# Nanobody Mutations at the Surface of a TumE Family Protein

The target is a TumE family protein of a toxin-antitoxin system, from Halorussus.

Target sequence: MNLENNPRFEFRDGSFVEVSVTRVPESQIHDLGIKYSFQFVNPDGTPVLRYDNAHGVHERHEGDGDGAPIEYEGNVEAHLERFFDEVEELRR

Starting nanobody: QVQLQESGGGLVQAGGSLRLSCAASGSLVSKYAMTWYRQAPGKQREWVATMTKSGYKFYASSVEGRFTLSRDNAKNTVYLQMNSLKPEDTAVYYCNLFRDVTDYWGQGTQVTVSS

Structure prediction before any mutation:
Amino acid sequence: MNLENNPRFEFRDGSFVEVSVTRVPESQIHDLGIKYSFQFVNPDGTPVLRYDNAHGVHERHEGDGDGAPIEYEGNVEAHLERFFDEVEELRR
Amino acid sequence: QVQLQESGGGLVQAGGSLRLSCAASGSLVSKYAMTWYRQAPGKQREWVATMTKSGYKFYASSVEGRFTLSRDNAKNTVYLQMNSLKPEDTAVYYCNLFRDVTDYWGQGTQVTVSS
């Protein structure tokens, strides 16, 4: 997935997914030693869906809404796969 | 140890077809998402297609409808069938696997599409 370069996956309609996965020092906030952000964005730049763990909990955001807890899939690869599955549903 | 080996590249006329293979070590093809990228001279590496562990397939808009992913788990191999090839598809094609917060890359296979 070329994740070390924050890849952007652009679709035909100009919408895109942007992915960031970074190794960070293990701490109470990031006990797995990783920080991630997965974001699906409309062609006009407005957000549609985001998964992140910026504040030490695994969150899912719809649009500009508040984050809600989401179960972590056990590893970042599987968690990213869940994100892509949801993006595909949203794209039809 | 993760090892990826691409094959199947070559020279083909526009409108032609090629099938690329990515052979992975171990049983990795059934356990991880497998991605194809390509890089033309002087350009940045471009996403082409991804097959998830569960078998969903995503394609860049430039190849959708022309390229098809498949896999053979028994051979631990992912395939990229490339039809209706255009000169713009000329690039080195890489397969990629992301595991344990690390990207693994093959050495690449050259695809050249002549007009």

All structures and all shifts in binding described here come from computation, not from experiment; residues are numbered sequentially along each chain.

## F98M and D100K

F98 and D100 both sit in the nanobody's third CDR loop. How does a mutant carrying F98M and D100K compare with the starting design, the first incumbent?

Result: The pair is predicted to destabilize the complex severely, so the incumbent stays. In it, binder F98 packs against target M1, L3, V21, V76 and E77, while the backbone of D100 hydrogen-bonds to R23 and E77. The mutant has no reliable modelled placement, so no contacts can be read for M98 or K100. Losing the aromatic ring at 98 may contribute, but the pair does not show which mutation does the harm.

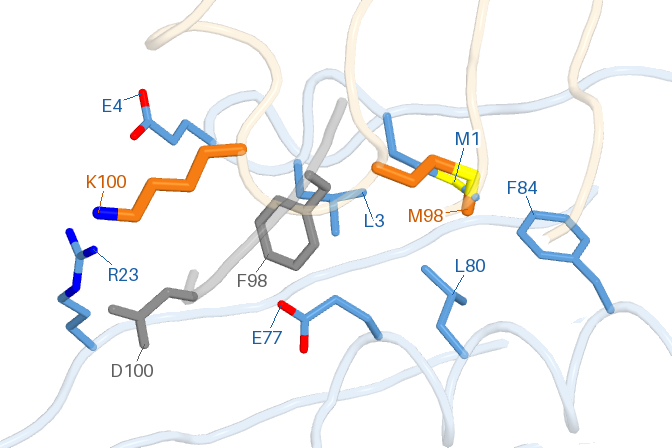
Close-up of F98M and D100K, the mutant laid onto the earlier design's pose, with old side chains gray, new ones orange, and target residues M1, L3, E4, R23, E77, L80 and F84 blue. Each close-up shows one of several predicted models, with close polar atoms joined by dashes; only those that persist from model to model count as bonds in the text.

## Y56N

Residue 56 belongs to the second CDR loop. What happens when its tyrosine becomes asparagine?

Result: Predicted affinity increases greatly, and Y56N becomes the incumbent. Y56 packs on target D85; N56 instead hydrogen-bonds to D85 and packs on E88. A compact polar side chain probably suits this acidic stretch better than a large ring. The gain comes despite two apparent costs nearby: S54 loses a hydrogen bond to E81, and binder D103 now lies close to E4, which carries the same charge.

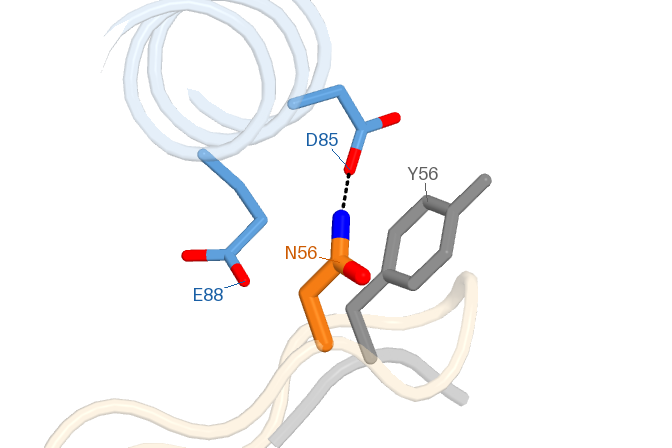
Close-up of Y56N with target residues D85 and E88.

## F98W and V101I

Both mutations fall in the third CDR loop, and both enlarge a hydrophobic side chain. Does the extra size help?

Result: No; the predicted effect is strongly negative, and the incumbent is kept. Yet the contact list grows. F98 packs on L3, V76 and E77, and W98 adds M1, V21 and L80; V101 packs on R23 and I34, and I101 adds V21. The one visible loss on the target's helix is Y32's packing on E77. These contacts do not explain so large a drop. Crowding by the bulkier side chains is a possible cause, and the two mutations cannot be separated.

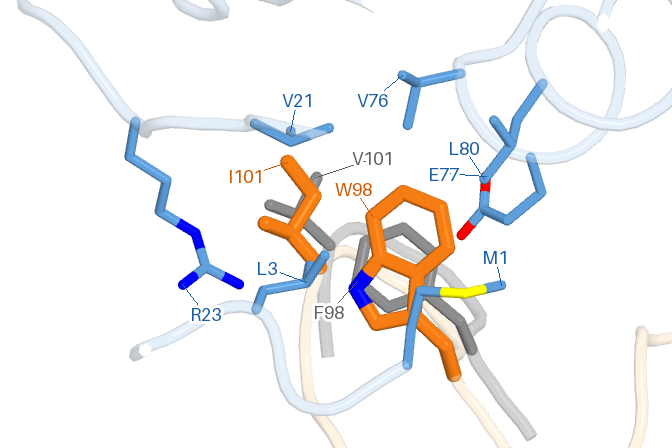
Close-up of F98W and V101I with target residues M1, L3, V21, R23, V76, E77 and L80.

## A33D and N96Q

A33 lies in the first CDR loop, N96 in the third. Can the incumbent accept an acid at 33 together with a longer amide at 96?

Result: This mutant is predicted to destabilize the complex by a wide margin, and the incumbent stands. A33 only grazes target M1 and E81, whereas the side chain of N96 hydrogen-bonds to the backbone of M1. With both changed, the model finds no trustworthy pose. An aspartate at 33 would bring negative charge towards E81, a likely handicap, though N96Q may share the blame.

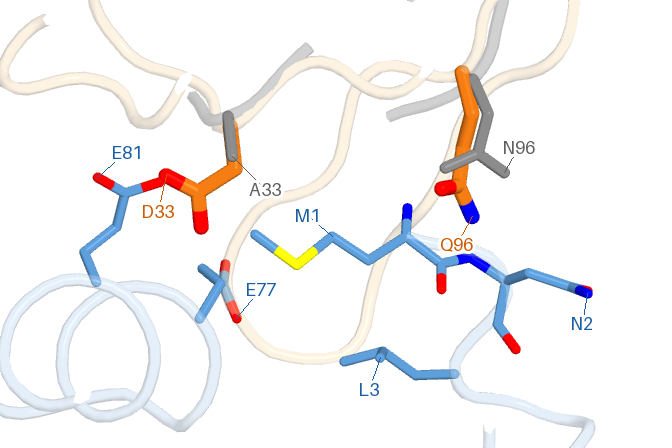
Close-up of A33D and N96Q, the mutant laid onto the earlier design's pose, with target residues M1, N2, L3, E77 and E81.

## Y32W and D103K

Here the first CDR loop gains a larger ring, and the third exchanges a negative charge for a positive one. Which way does the prediction move?

Result: Predicted affinity decreases sharply, leaving the incumbent in place. Y32 packs on target E77. The side chain of D103 hydrogen-bonds to the backbone of N2 and L3 and packs on N2, although it sits near like-charged E4. Neither new residue can be placed with confidence. Lysine might be drawn to E4, but it lacks the carboxylate that makes D103's bonds, which may matter more. Y32W's share is unknown.

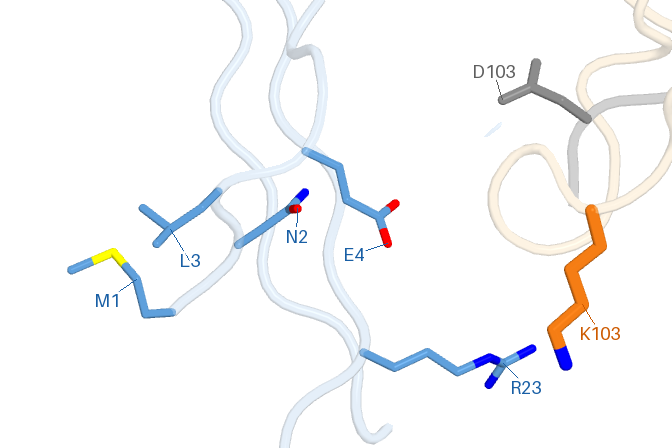
Close-up of D103K with target residues M1, N2, L3, E4 and R23.

## F58K and D103E

F58 is in the second CDR loop. What if it becomes lysine while D103 becomes glutamate, the same charge on a longer side chain?

Result: The predicted effect is negative and large; the incumbent remains. F58 packs on target F11, F84 and E88, and D103 holds the backbone of N2 and L3. The mutant's binding pose is too uncertain to read replacement contacts. A charged lysine is probably a poor substitute for a ring beside F11 and F84, but the harm cannot be assigned to F58K alone.

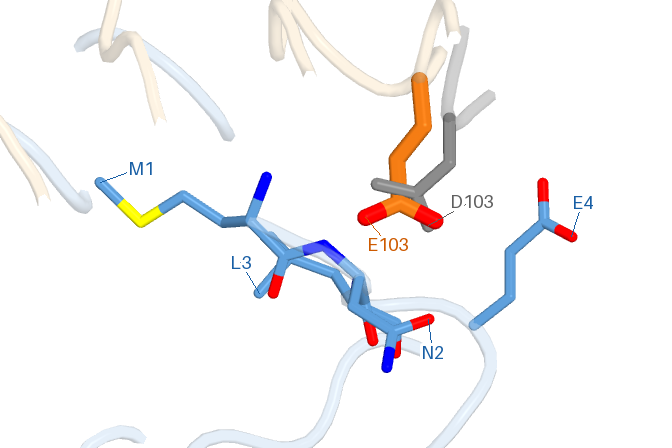
Close-up of D103E, the mutant laid onto the earlier design's pose, with target residues M1, N2, L3 and E4.

## A33M and V101L

Position 33 is tried again, now with a long hydrophobic side chain, alongside leucine at 101. Is this combination an improvement?

Result: Yes, the mutant is predicted to stabilize the complex and becomes the incumbent. A33 hardly met the target; M33 packs on M1, L80, E81 and F84, and its backbone hydrogen-bonds to E81. V101 packed on R23 and I34, while L101 packs on I34 and V76. Nearby, T52 swaps its packing on E81 for a hydrogen bond to D85. Methionine's greater hydrophobic reach offers a plausible reason, though V101L may contribute too.

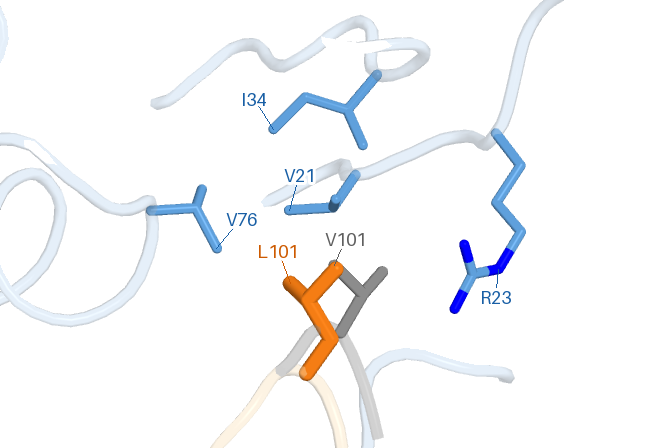
Close-up of V101L with target residues V21, R23, I34 and V76.

## T50P and D100A

T50 is in the second CDR loop, D100 in the third. How does the complex respond to proline at 50 and alanine at 100?

Result: It is predicted to be strongly destabilized, so the incumbent holds. Locally, the changes look favorable. T50 barely met F9, while P50 packs on F9 and F84. A100 keeps the backbone hydrogen bond to E77, sheds a like charge near that residue, and packs on L3 and V21. Elsewhere, M33 loses M1, Y37 loses N2, and W47 gives up F11 for V19 and F84. The contacts do not account for the size of the drop; rigid proline disturbing its loop is one possibility.

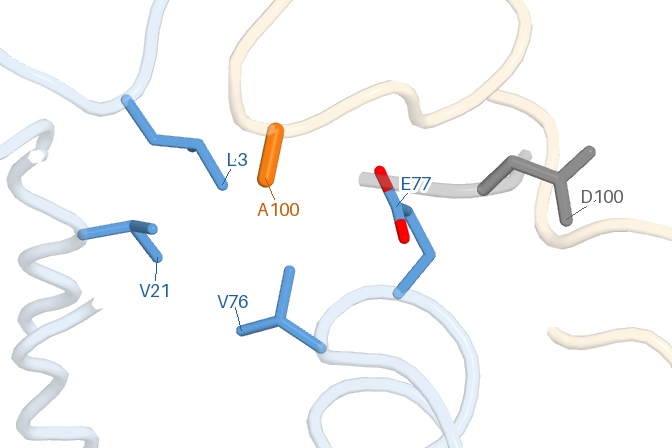
Close-up of D100A, the old binder laid onto the new pose, with target residues L3, V21, V76 and E77.

## D103W

This mutation stands alone in the third CDR loop. Can a large aromatic ring take over from D103?

Result: Predicted affinity falls steeply, and the incumbent is retained. D103's side chain hydrogen-bonds to the backbone of M1, N2 and L3, and it packs on M1 and N2; W103 only packs on M1. Y37 also loses its hydrogen bond to the M1 backbone, and M33 and F98 lose their packing there. A new salt bridge from binder E64 to target R12 does not compensate. Tryptophan is probably too bulky and too weakly polar for this spot.

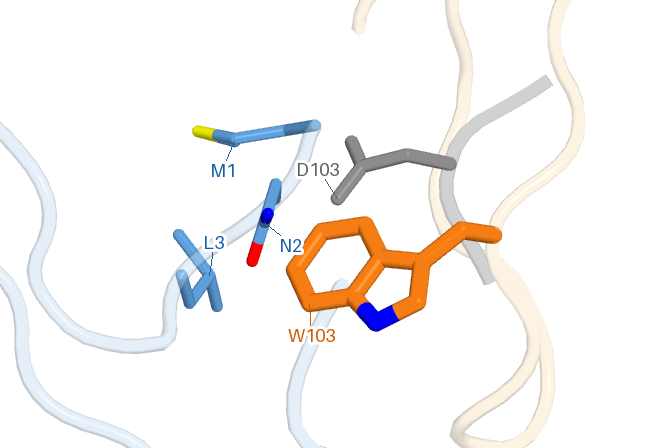
Close-up of D103W with target residues M1, N2 and L3.

## L101R

What does a long, positively charged side chain do in place of leucine at 101?

Result: It is predicted to destabilize the complex, plainly though not drastically, and the incumbent stays. L101 packs on target I34 and V76. R101 keeps I34, loses V76, and hydrogen-bonds to the backbone of L32. T52 and S54 gain contacts with E81, while M33's backbone loses its bond there. Charge placed among hydrophobic neighbors likely costs more than the new bond returns.

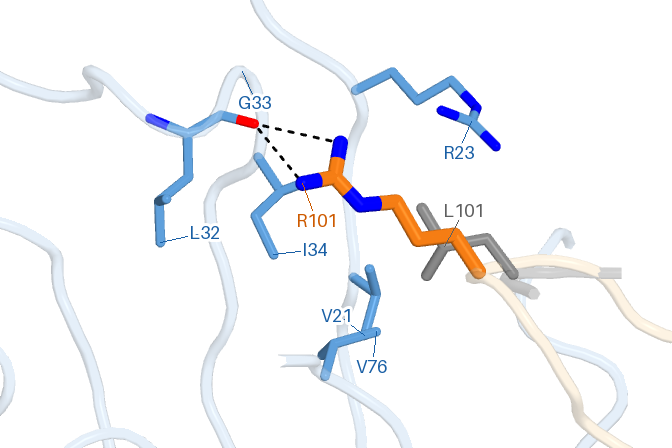
Close-up of L101R with target residues V21, R23, L32, G33, I34 and V76.

## K53S

K53, in the second CDR loop, is a charged residue facing an acidic helix. Does the complex need its side chain?

Result: Apparently not: predicted affinity is essentially unchanged, and the incumbent is kept. K53 meets target E81 through a backbone hydrogen bond, which S53 preserves while adding one from its side chain. E64 also gains a salt bridge with R12. Since the original bond comes from the backbone, it can plausibly survive a change of side chain.

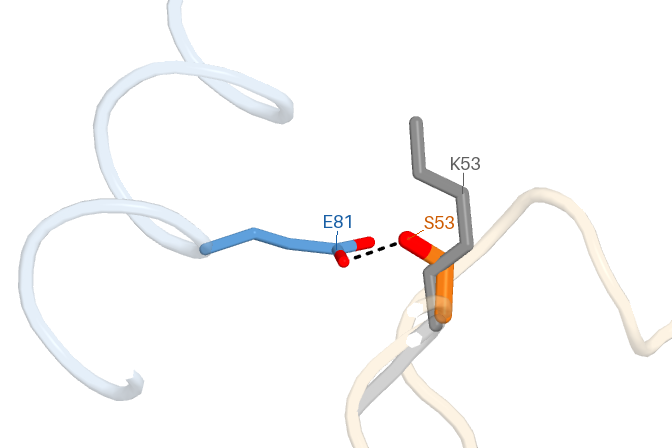
Close-up of K53S with target residue E81.

## N96S and D103W

Tryptophan returns at 103, this time with serine at 96. How does the double mutant fare?

Result: The predicted effect is again strongly negative, and the incumbent remains. N96's hydrogen bond to the M1 backbone disappears, and S96 finds no steady partner. W103 packs on L3 but makes none of D103's hydrogen bonds. Y37 loses its contacts with M1's backbone and N2, and M33 loses M1. D103W is harmful on its own, which may suffice here; what N96S adds is unclear.

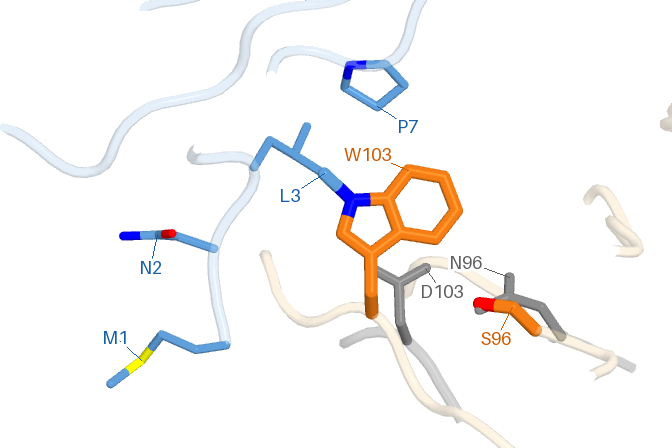
Close-up of D103W and N96S with target residues M1, N2, L3 and P7.

## Y32L and D103S

Now position 103 receives a small polar residue, and position 32 a leucine. Where does the balance fall?

Result: There is no meaningful predicted change, so the incumbent is not replaced. S103 keeps a hydrogen bond to the backbone of M1 but loses those to N2 and L3. L32 only brushes E77 and E81, much as Y32 brushed E81. Y37 and M33 lose contacts with the target's first residues, so the contacts alone would suggest a worse result. Serine's small size and polarity may soften the loss, or the two mutations may offset each other.

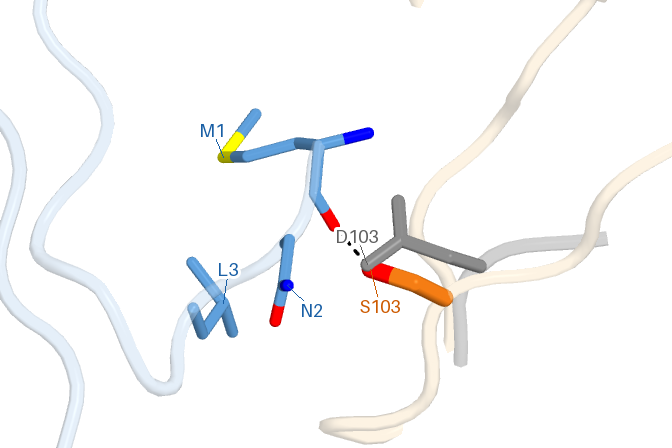
Close-up of D103S with target residues M1, N2 and L3.

## M33N

Does position 33 need a hydrophobic side chain, or will a polar one do?

Result: Asparagine is predicted to destabilize the complex severely, and the incumbent stands. M33 packs on target M1, L80, E81 and F84, with a backbone hydrogen bond to E81. For N33 the model gives no dependable pose. A polar amide is likely a poor match for L80 and F84.

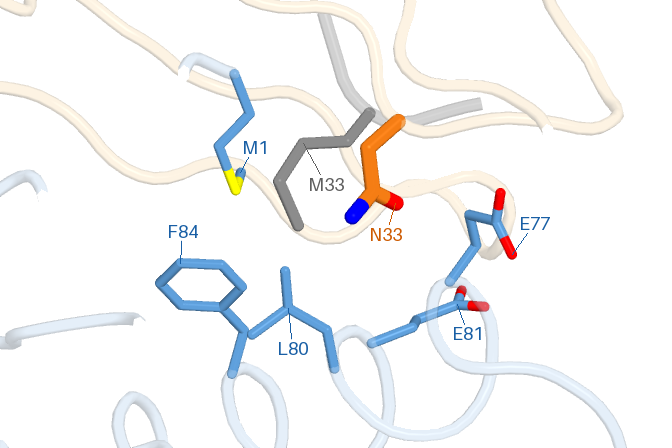
Close-up of M33N with target residues M1, E77, L80, E81 and F84.

## T52K and R99K

Lysine replaces T52 in the second CDR loop and R99 in the third. Does added positive charge at 52 pay off against an acidic helix?

Result: Predicted affinity drops heavily, leaving the incumbent unchanged. K52 does form salt bridges with D85 and E88, where T52 hydrogen-bonded to D85 and packed on F84. But M33's backbone bond to E81, W47's packing on F11 and S54's hydrogen bond to D85 all vanish. The longer lysine may displace these neighbors. Residue 99 barely meets E77 either way.

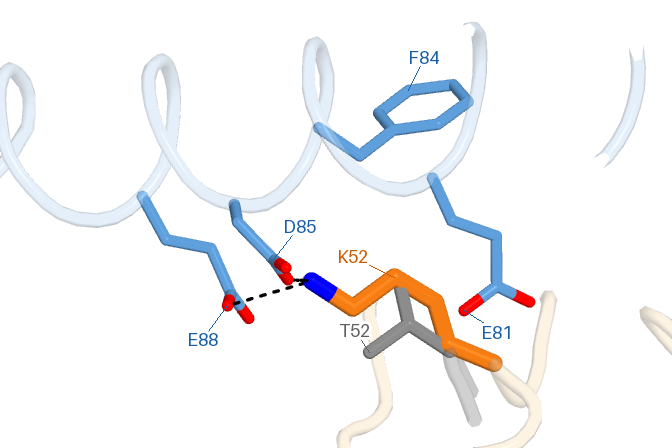
Close-up of T52K with target residues E81, F84, D85 and E88.

## Y32R and T35F

Both mutations are in the first CDR loop: one adds positive charge, the other an aromatic ring. What is their joint effect?

Result: The pair is predicted to stabilize the complex and becomes the incumbent. Y32 barely met E81, whereas R32 forms a salt bridge with E77. T35 barely met M1, whereas F35 packs on M1 and F9. S54 gains a backbone hydrogen bond to E81, while M33 loses its own and its packing on M1. Opposite charges at 32 and E77 offer a likely reason, but F35 may matter as much.

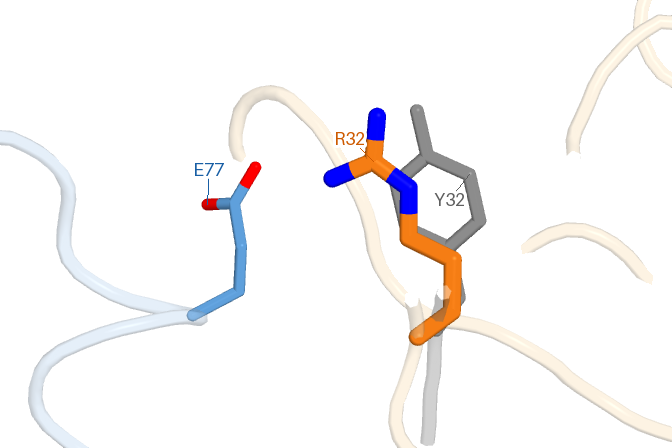
Close-up of Y32R with target residue E77.

## M33D and N56L

What if position 33 turns acidic while position 56 turns hydrophobic?

Result: The predicted effect is strongly negative, and the incumbent holds. M33's packing on L80, E81 and F84 gives way to a like charge near E81. L56 still packs on E88 but loses N56's hydrogen bond to D85. R32's salt bridge, T52's bond to D85 and K53's backbone bond to E81 go too. Repulsion between D33 and E81 probably contributes, though N56L is not cleared.

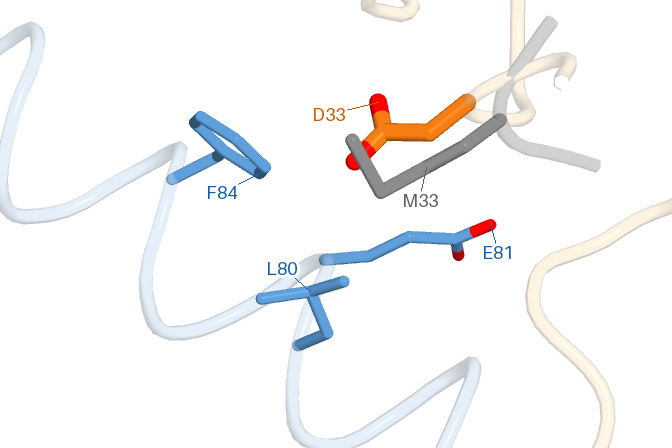
Close-up of M33D with target residues L80, E81 and F84.

## F35L and R99S

Is any hydrophobic side chain enough at 35, when R99 is also cut back to serine?

Result: Together these mutations are predicted to destabilize the complex strongly, and the incumbent is kept. L35 still packs on F9 but loses M1. Y37 loses its hydrogen bond to the M1 backbone and its packing on N2, and T52 loses D85. New contacts from M33, F98 and D100 to the helix do not make up for this. Leucine's smaller, non-aromatic side chain may fill the space less well; R99S remains a possible partner in the loss.

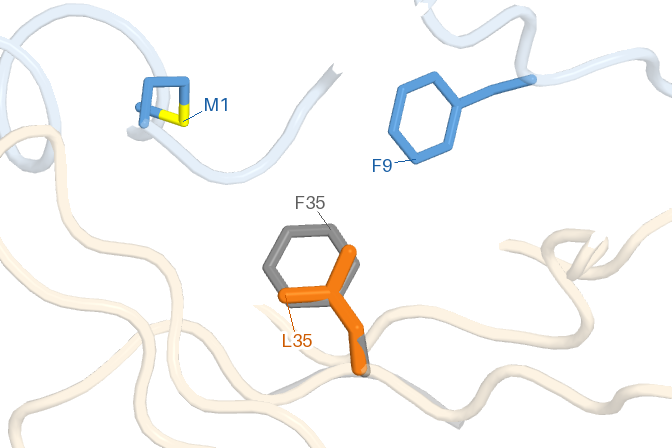
Close-up of F35L with target residues M1 and F9.

## The best design

The overall best carries Y32R, A33M, T35F, Y56N and V101L, and is predicted to bind far more strongly than the starting nanobody.

Best design: QVQLQESGGGLVQAGGSLRLSCAASGSLVSKRMMFWYRQAPGKQREWVATMTKSGNKFYASSVEGRFTLSRDNAKNTVYLQMNSLKPEDTAVYYCNLFRDLTDYWGQGTQVTVSS

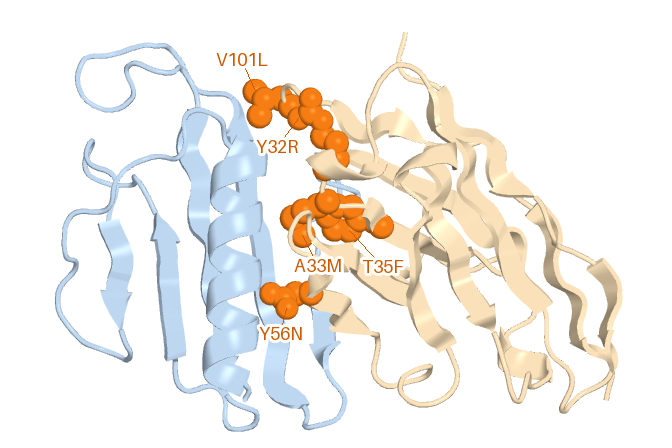
The whole complex, target pale blue and binder pale orange, with side chains that differ from the start as orange spheres.

## What this target wants from a binder

The predictions favor a binder that meets three features of the target: an acidic helix, its hydrophobic neighbors, and the exposed backbone of the first residues.

Along the helix, position 56 wants a small polar side chain for D85, the clearest single gain. Arginine at 32 suits E77, though its benefit is shared with F35. Position 52 is best left as threonine, since lysine fails there, alongside R99K, despite new salt bridges. Position 53 tolerates change.

Position 33 wants a hydrophobic side chain such as methionine; asparagine fails alone, and aspartate fails in both pairs. Position 101 also favors a hydrophobic residue over arginine. Phenylalanine looks best at 35, 58 and 98, but every replacement there was tested in a pair.

At the target's first residues, aspartate at 103 is a sound choice. Tryptophan is harmful, lysine and glutamate fail in pairs, and serine passes in one. Keeping N96 is prudent, though unproven.

Avoid acids facing the helix, charge among hydrophobic residues, and bulk at 103. Nor should added contacts be trusted by themselves: several mutants gain them and are still predicted to bind worse.